Client: The target is the ferredoxin component of naphthalene 1,2-dioxygenase: MTQWLDAAALDDIEDEDVMRFDHAGHTYAIYRVDGHVYASDGLCTHEHVHLSDGFVMGHVIECPKHNGRFDIRDGRPLCAPVCEKLKTYPAKVADGRILIEV

The starting minibinder has 68 residues: MVLSRYERRRRRRRRRIARFLEARLAQVGDEAQKRWLRLILAKAAERFPDAPRFQRFVRRILEALEAQ

Predicted structure:
């Protein structure tokens, strides 16, 4: 069974940026790119560091540690040699709030 | 001087971006290149006070470093 969580106000995140959202002992990353919102697990799969401290470039999130890059839209790893896929979650904007389905 | 909530968030974003680039610059082996890029970063921070423009500039530097 899934539920939609109220993660943040849309105005709390600028375009081409990322922010941290913690809920029930789990950390998520919330992104805003080209007017759309996205969500993923908040920790890089290669190094357990926060993606919210990383760098957004287009639809790519680069982990603060050197080797982690992922497509924000689907979590696909974009770096060699070994990267696990980043888990993503449906996200949407309703009434000025960013909601994620977990 | 009291900054708004939005101005504080944008200052933090700009500092985070600069810190990210500094961490990548620390991995550059050529000390002369590293010093030159740090000078450029300092000038960019003065020229591009808004976070989105500063971020686009930093992106170009990161792309150039990867190309070498």
């Amino acid at each position: 069974m899934t539920q939609w969580l109220d993660a943040a106000a849309l105005d709390d995140i600028e375009d081409e940026d990322v922010m941290r959202f913690d809920h029930a002992g789990h950390t998520y990353a919330i992104y805003r790119v080209d007017g759309h919102v996205y969500a993923s697990d908040g920790l890089c799969t290669h190094e357990h560091v926060h993606l919210s401290d990383g760098f957004v470039m287009g639809h790519v999130i680069e982990c603060p540690k050197h080797n982690g890059r992922f497509d924000i839209r689907d979590g696909r790893p974009l770096c060699a040699p070994v990267c696990e896929k980043l888990k993503t979650y449906p996200a949407k904007v309703a009434d000025g709030r960013i909601l994620i389905e977990v | 001087m009291v900054l708004s909530r939005y101005e504080r968030r944008r200052r933090r974003r700009r500092r985070r971006i600069a810190r990210f680039l500094e961490a990548r610059l620390a991995q550059v082996g050529d000390e002369a290149q590293k010093r030159w890029l740090r000078l450029i970063l300092a000038k960019a921070a003065e020229r591009f006070p808004d976070a989105p423009r500063f971020q686009r500039f930093v992106r170009r530097i990161l792309e150039a470093l990867e190309a070498q």

What does the site look like?

Consultant: It combines an acidic stretch, target D11 to D17, with a hydrophobic patch around target F55 and M57, bordered by target E62. Binder helix 1 meets the acids with arginines, while helices 1 and 3 cover the patch. Every structure and binding effect here is computed, not measured.

Client: In the first trial, does R13Y+Q55F+R59I in the binder help or hurt?

Consultant: It hurts predicted binding badly. Binder R13 forms salt bridges with target E14 and D17, binder R59 pairs with target E16, and binder Q55 hydrogen-bonds to the target backbone at E16 and V56. The variant has no reliable placement, but uncharged, largely hydrophobic replacements probably suit these polar partners poorly.

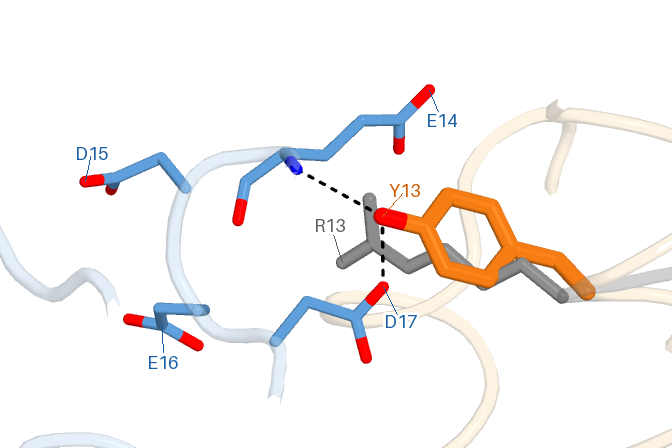
R13Y beside target E14, D15, E16 and D17, with the old side chain gray, the new one orange and target residues blue. In every panel, a dashed line is a polar contact in that particular model; a bond that most other predictions lack is treated as absent in the text.

Client: Is binding impaired by R9K+I17L+E66Q?

Consultant: Yes, severely, the prediction says. Originally, binder R9 hydrogen-bonds to target D11's backbone, binder I17 rests against target F55, and binder E66 pairs with target R69. The mutations look mild, and without a dependable model of the new contacts, the loss is unexplained.

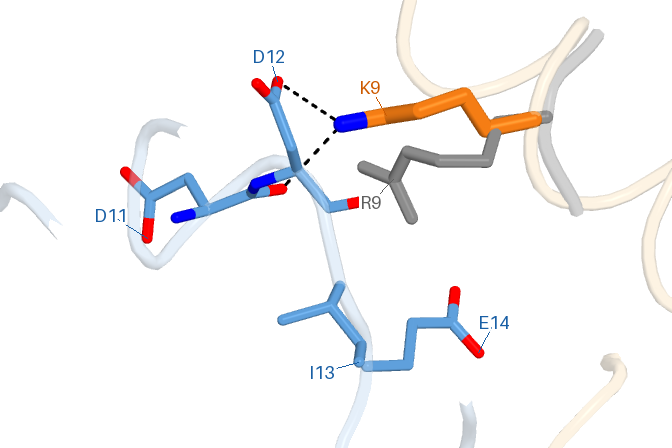
R9K near target D11, D12 and E14.

Client: Is the R9E+R16Q variant worse at binding than the best design so far?

Consultant: Yes, it is predicted to be far worse. Its position is uncertain, but R9E would put an acid beside target D11 and D12, and R16Q removes the charge that pairs with target D17. Poorer charge matching is a likely cause.

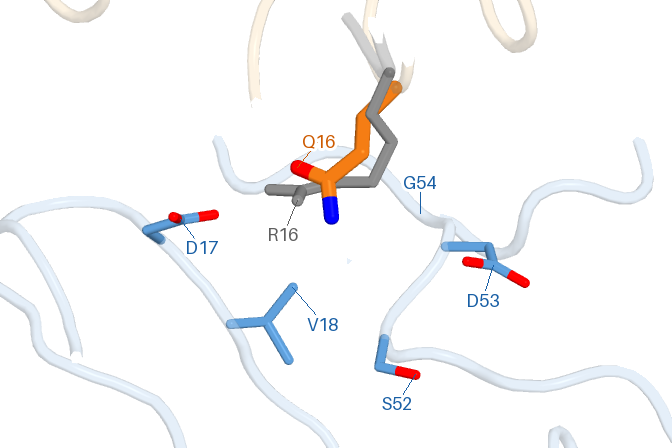
R16Q, overlaid on the earlier design's pose, near target D17, S52 and D53.

Client: Would I17V+Q55N+E66D outcompete the best design so far?

Consultant: No, it is expected to lose. Each side chain shortens by a carbon, so it might fall short of its partner: target F55, the target backbone and target R69, respectively. No trustworthy structure confirms that.

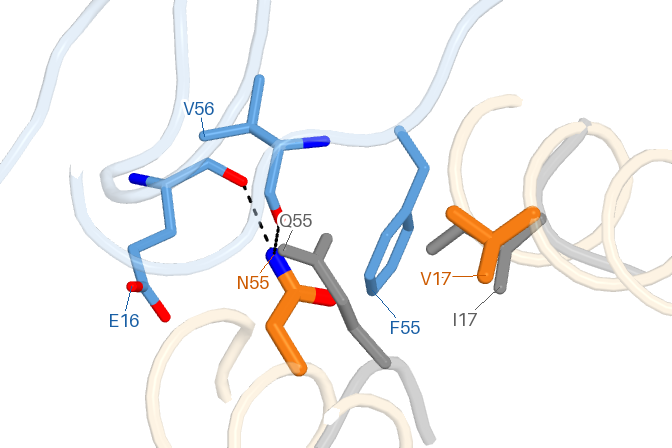
Q55N and I17V with target E16, F55 and V56.

Client: Up, down, or flat: binding after F20P+R24I+V58N?

Consultant: Far down in the prediction, with no settled arrangement. Binder F20 lies against target G54, F55, E62 and P64, binder R24 pairs with target E62, and binder V58 touches target F55. The mutations remove ring, charge and hydrophobic cover together, and proline may distort helix 1.

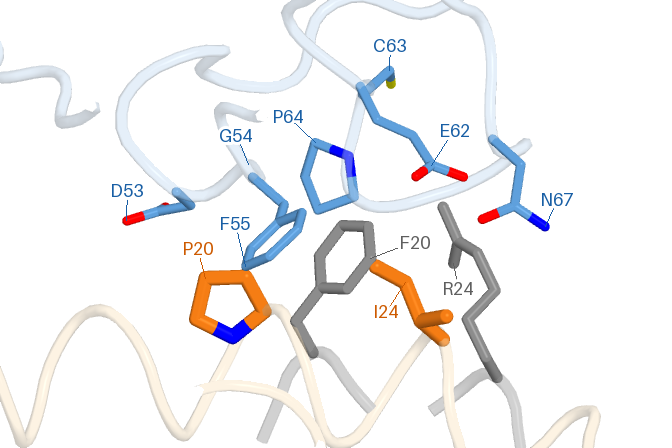
F20P and R24I near target F55, E62 and P64.

Client: Does Y6L+R24H+Q55Y help or hurt?

Consultant: It hurts computed binding greatly, leaving the new contacts unresolved. Binder Y6 has no stable partner to lose. Histidine, shorter and mostly neutral, probably cannot keep the salt bridge to target E62, and tyrosine may not reproduce glutamine's hydrogen bonds to the target backbone.

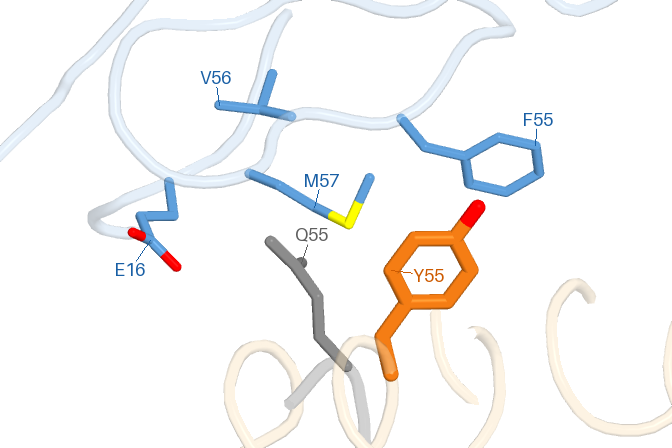
Q55Y beside target E16, F55, V56 and M57.

Client: Is binding impaired by F20Y+R59Q?

Consultant: Yes, heavily in the model, which cannot place the variant reliably. The added hydroxyl may fit poorly near target F55 and P64, while R59Q gives up the salt bridge to target E16. Either could be responsible.

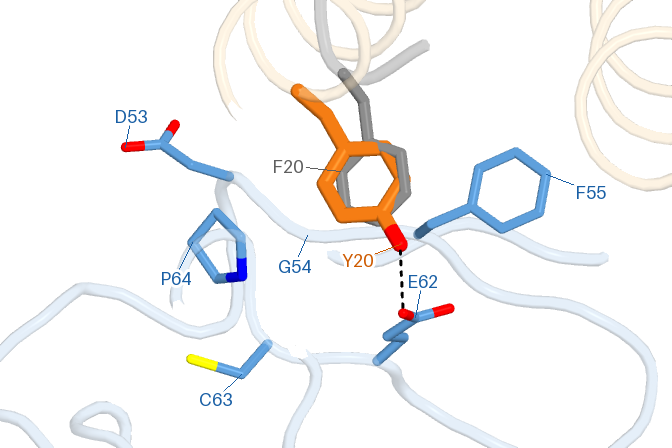
F20Y among target G54, F55, E62 and P64.

Client: Is Y6F+F20V+E63S worse at binding than the best design so far?

Consultant: Yes, worse by prediction, so the starting design still stands. Binder Y6 makes no lasting contact, and binder E63 only grazes target M57. That casts suspicion on valine covering less of the patch than phenylalanine, though the new geometry is uncertain.

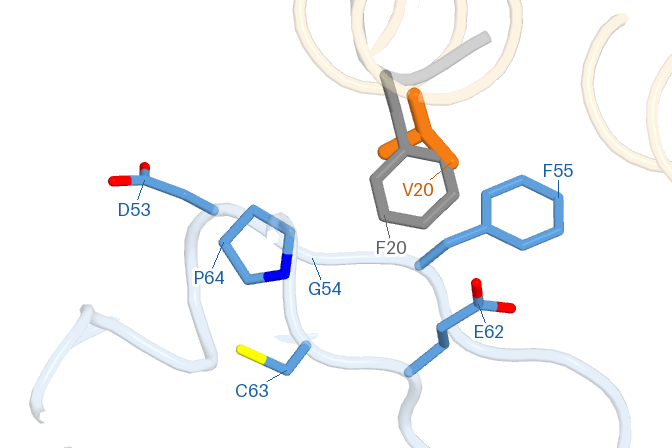
F20V with target G54, F55, E62 and P64.

Client: Would W36R+I40M outcompete the best design so far?

Consultant: Yes, plausibly: it is predicted to bind better, and both mutations carry forward. These helix 2 positions have no consistent contact with the target before or after, so direct contacts don't explain the gain.

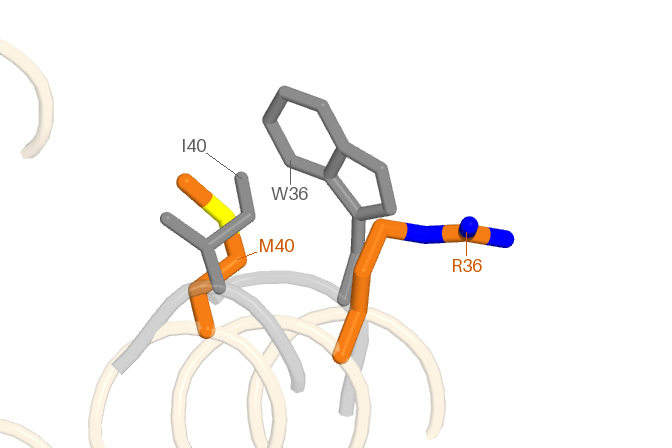
W36R and I40M, with no target residue close enough to draw.

Client: Up, down, or flat after R16N+Q55F?

Consultant: Predicted binding is sharply down. In the best design so far, binder R16 pairs with target D17, hydrogen-bonds to target S52's backbone and leans on target D53. Asparagine lacks that reach and charge, and phenylalanine cannot replace binder Q55's hydrogen bonds. Both losses may matter, but no clear placement emerges.

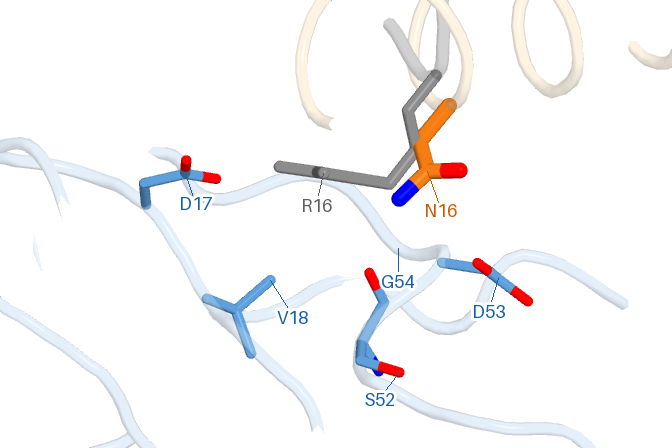
R16N, superimposed on the earlier design's pose, near target D17, S52 and D53.

Client: Does R24E+Q55M+R59Y help or hurt?

Consultant: It is predicted to hurt a great deal. Binder R24 engages target E62 and the backbone of target C63, where glutamate would probably be repelled. Binder Q55's amide also goes, as does the arginine lying across target F55 and M57. Where the replacements sit is unclear.

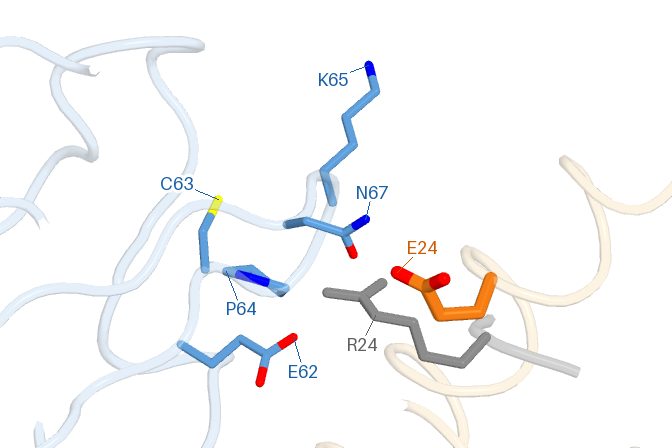
R24E near target E62, C63 and P64.

Client: Is binding impaired by Q27D+Q55R?

Consultant: Yes, modelled binding is impaired. Binder R55 gains a salt bridge to target E16 and still touches target F55, but glutamine's hydrogen bonds to the target backbone disappear. Q27D ends a faint contact with target N67, and binder R9 loses its hydrogen bond to target D12's backbone. The new charge pair apparently doesn't repay those losses.

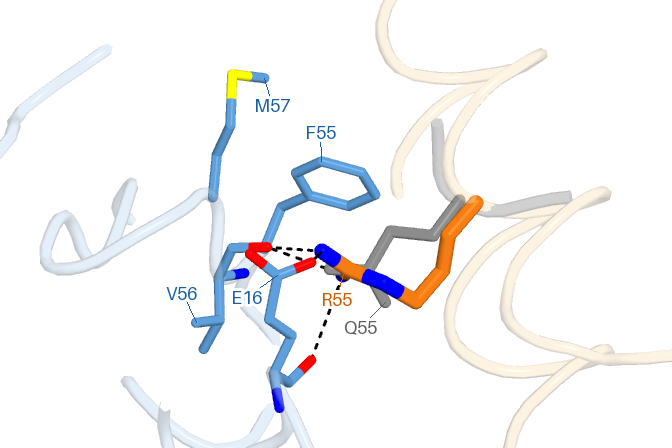
Q55R beside target E16, F55 and V56.

Client: Is R9M+F20W+R59E worse at binding than the best design so far?

Consultant: Yes, much worse in the prediction, with no dependable structure. R9M removes the salt bridge to target D12, tryptophan may crowd target F55 and P64, and R59E brings negative charge toward an acidic surface. Their effects can't be separated.

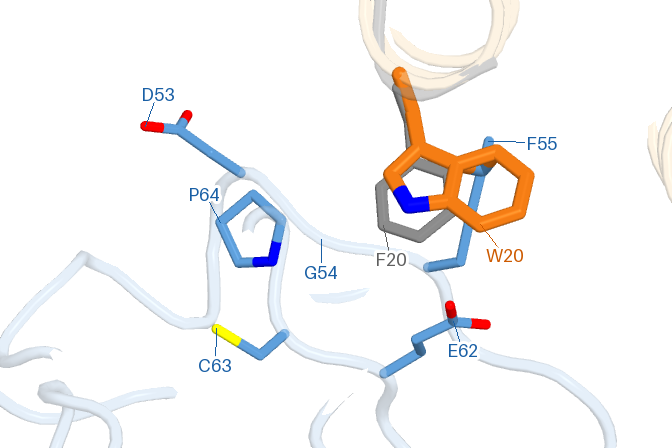
F20W among target G54, F55, E62 and P64.

Client: Would R9L+K43R+E66K outcompete the best design so far?

Consultant: Yes, it is expected to, and all three mutations are kept. Binder L9 stays against target D12, though arginine's salt bridge and hydrogen bonds are gone. E66K turns repulsion from target E62 into a salt bridge, while trading its pairing with target R69 for repulsion. Binder position 43 has no regular partner either way. Satisfying target E62 may be the benefit, but nothing isolates it.

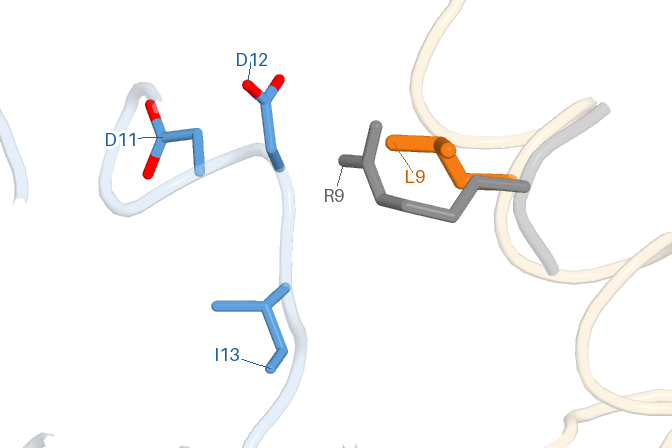
R9L near target D11, D12 and I13.

Client: Up, down, or flat after L9N+R16Y+P52N?

Consultant: Steeply down, by computation, and the variant's position is unresolved. Binder L9 touches target D12, while binder P52 has no persistent contact. Losing binder R16's salt bridge to target D17 is a plausible cause, since the trials with glutamine and asparagine there also fare badly.

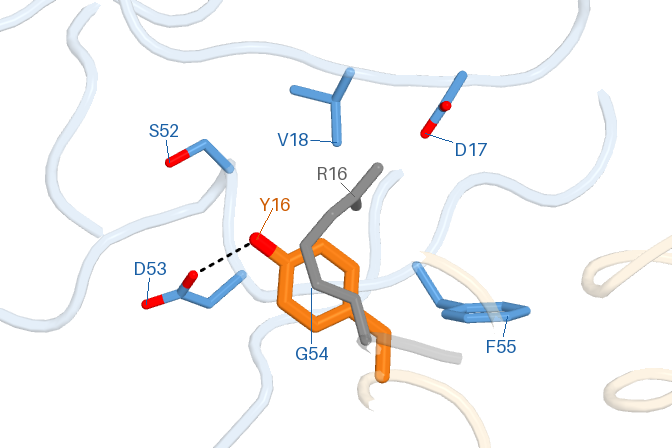
R16Y near target D17, S52 and D53.

Client: Does R10M+L37F+V58L help or hurt?

Consultant: It helps predicted binding greatly, and this becomes the best design so far. Binder M10 settles against target E14, which the arginine only brushes. V58L loses the contact with target F55, and binder position 37 still has no stable partner.

The binder also shifts on the target. Binder R36 now forms a salt bridge with target E62 and lies against target R69 despite their like charges. Binder R13 lets go of target E14, and binder R24 loses a hydrogen bond to target P64's backbone. The gain may come from this repositioning, which can't be assigned to one mutation.

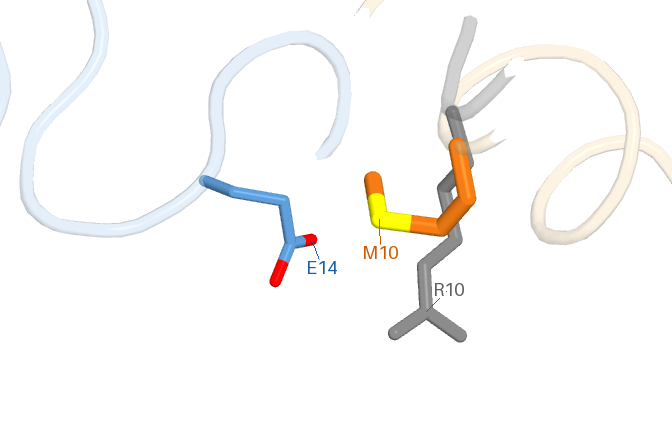
R10M beside target E14.

Client: Which design is best overall?

Consultant: The one carrying R9L+R10M+W36R+L37F+I40M+K43R+V58L+E66K, which has a confidently modelled interface and far better predicted binding than the start: MVLSRYERLMRRRRRRIARFLEARLAQVGDEAQKRRFRLMLARAAERFPDAPRFQRFLRRILEALKAQ

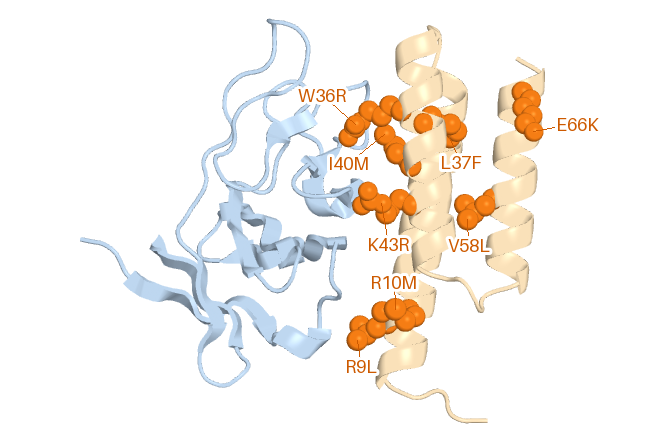
The whole final complex, with the target pale blue, the binder pale orange and side chains that differ from the start as orange spheres.

Client: So what does this target want from a binder?

Consultant: The predictions favor a hydrophobic center ringed by arginines. Binder I17, F20 and M40 cover target F55, while binder L39 and M40 meet target M57. Around them, binder R5 pairs with target D12, binder R13 and R16 with target D17, binder R24 and R36 with target E62, and binder R43 and R47 with target E16. Binder R13, R24 and R47 also hydrogen-bond to the target backbone. Helices 1 and 2 carry this final interface, with helix 2 taking over from helix 3.

Not every position facing an acid needs a charge: leucine and methionine serve at binder positions 9 and 10. The predictions disfavor combinations that replace binder F20, strip the charge from binder R13, R16 or R24, or replace binder Q55 while helix 3 faces the target. Those mutations always come with others, so each warning is an inference.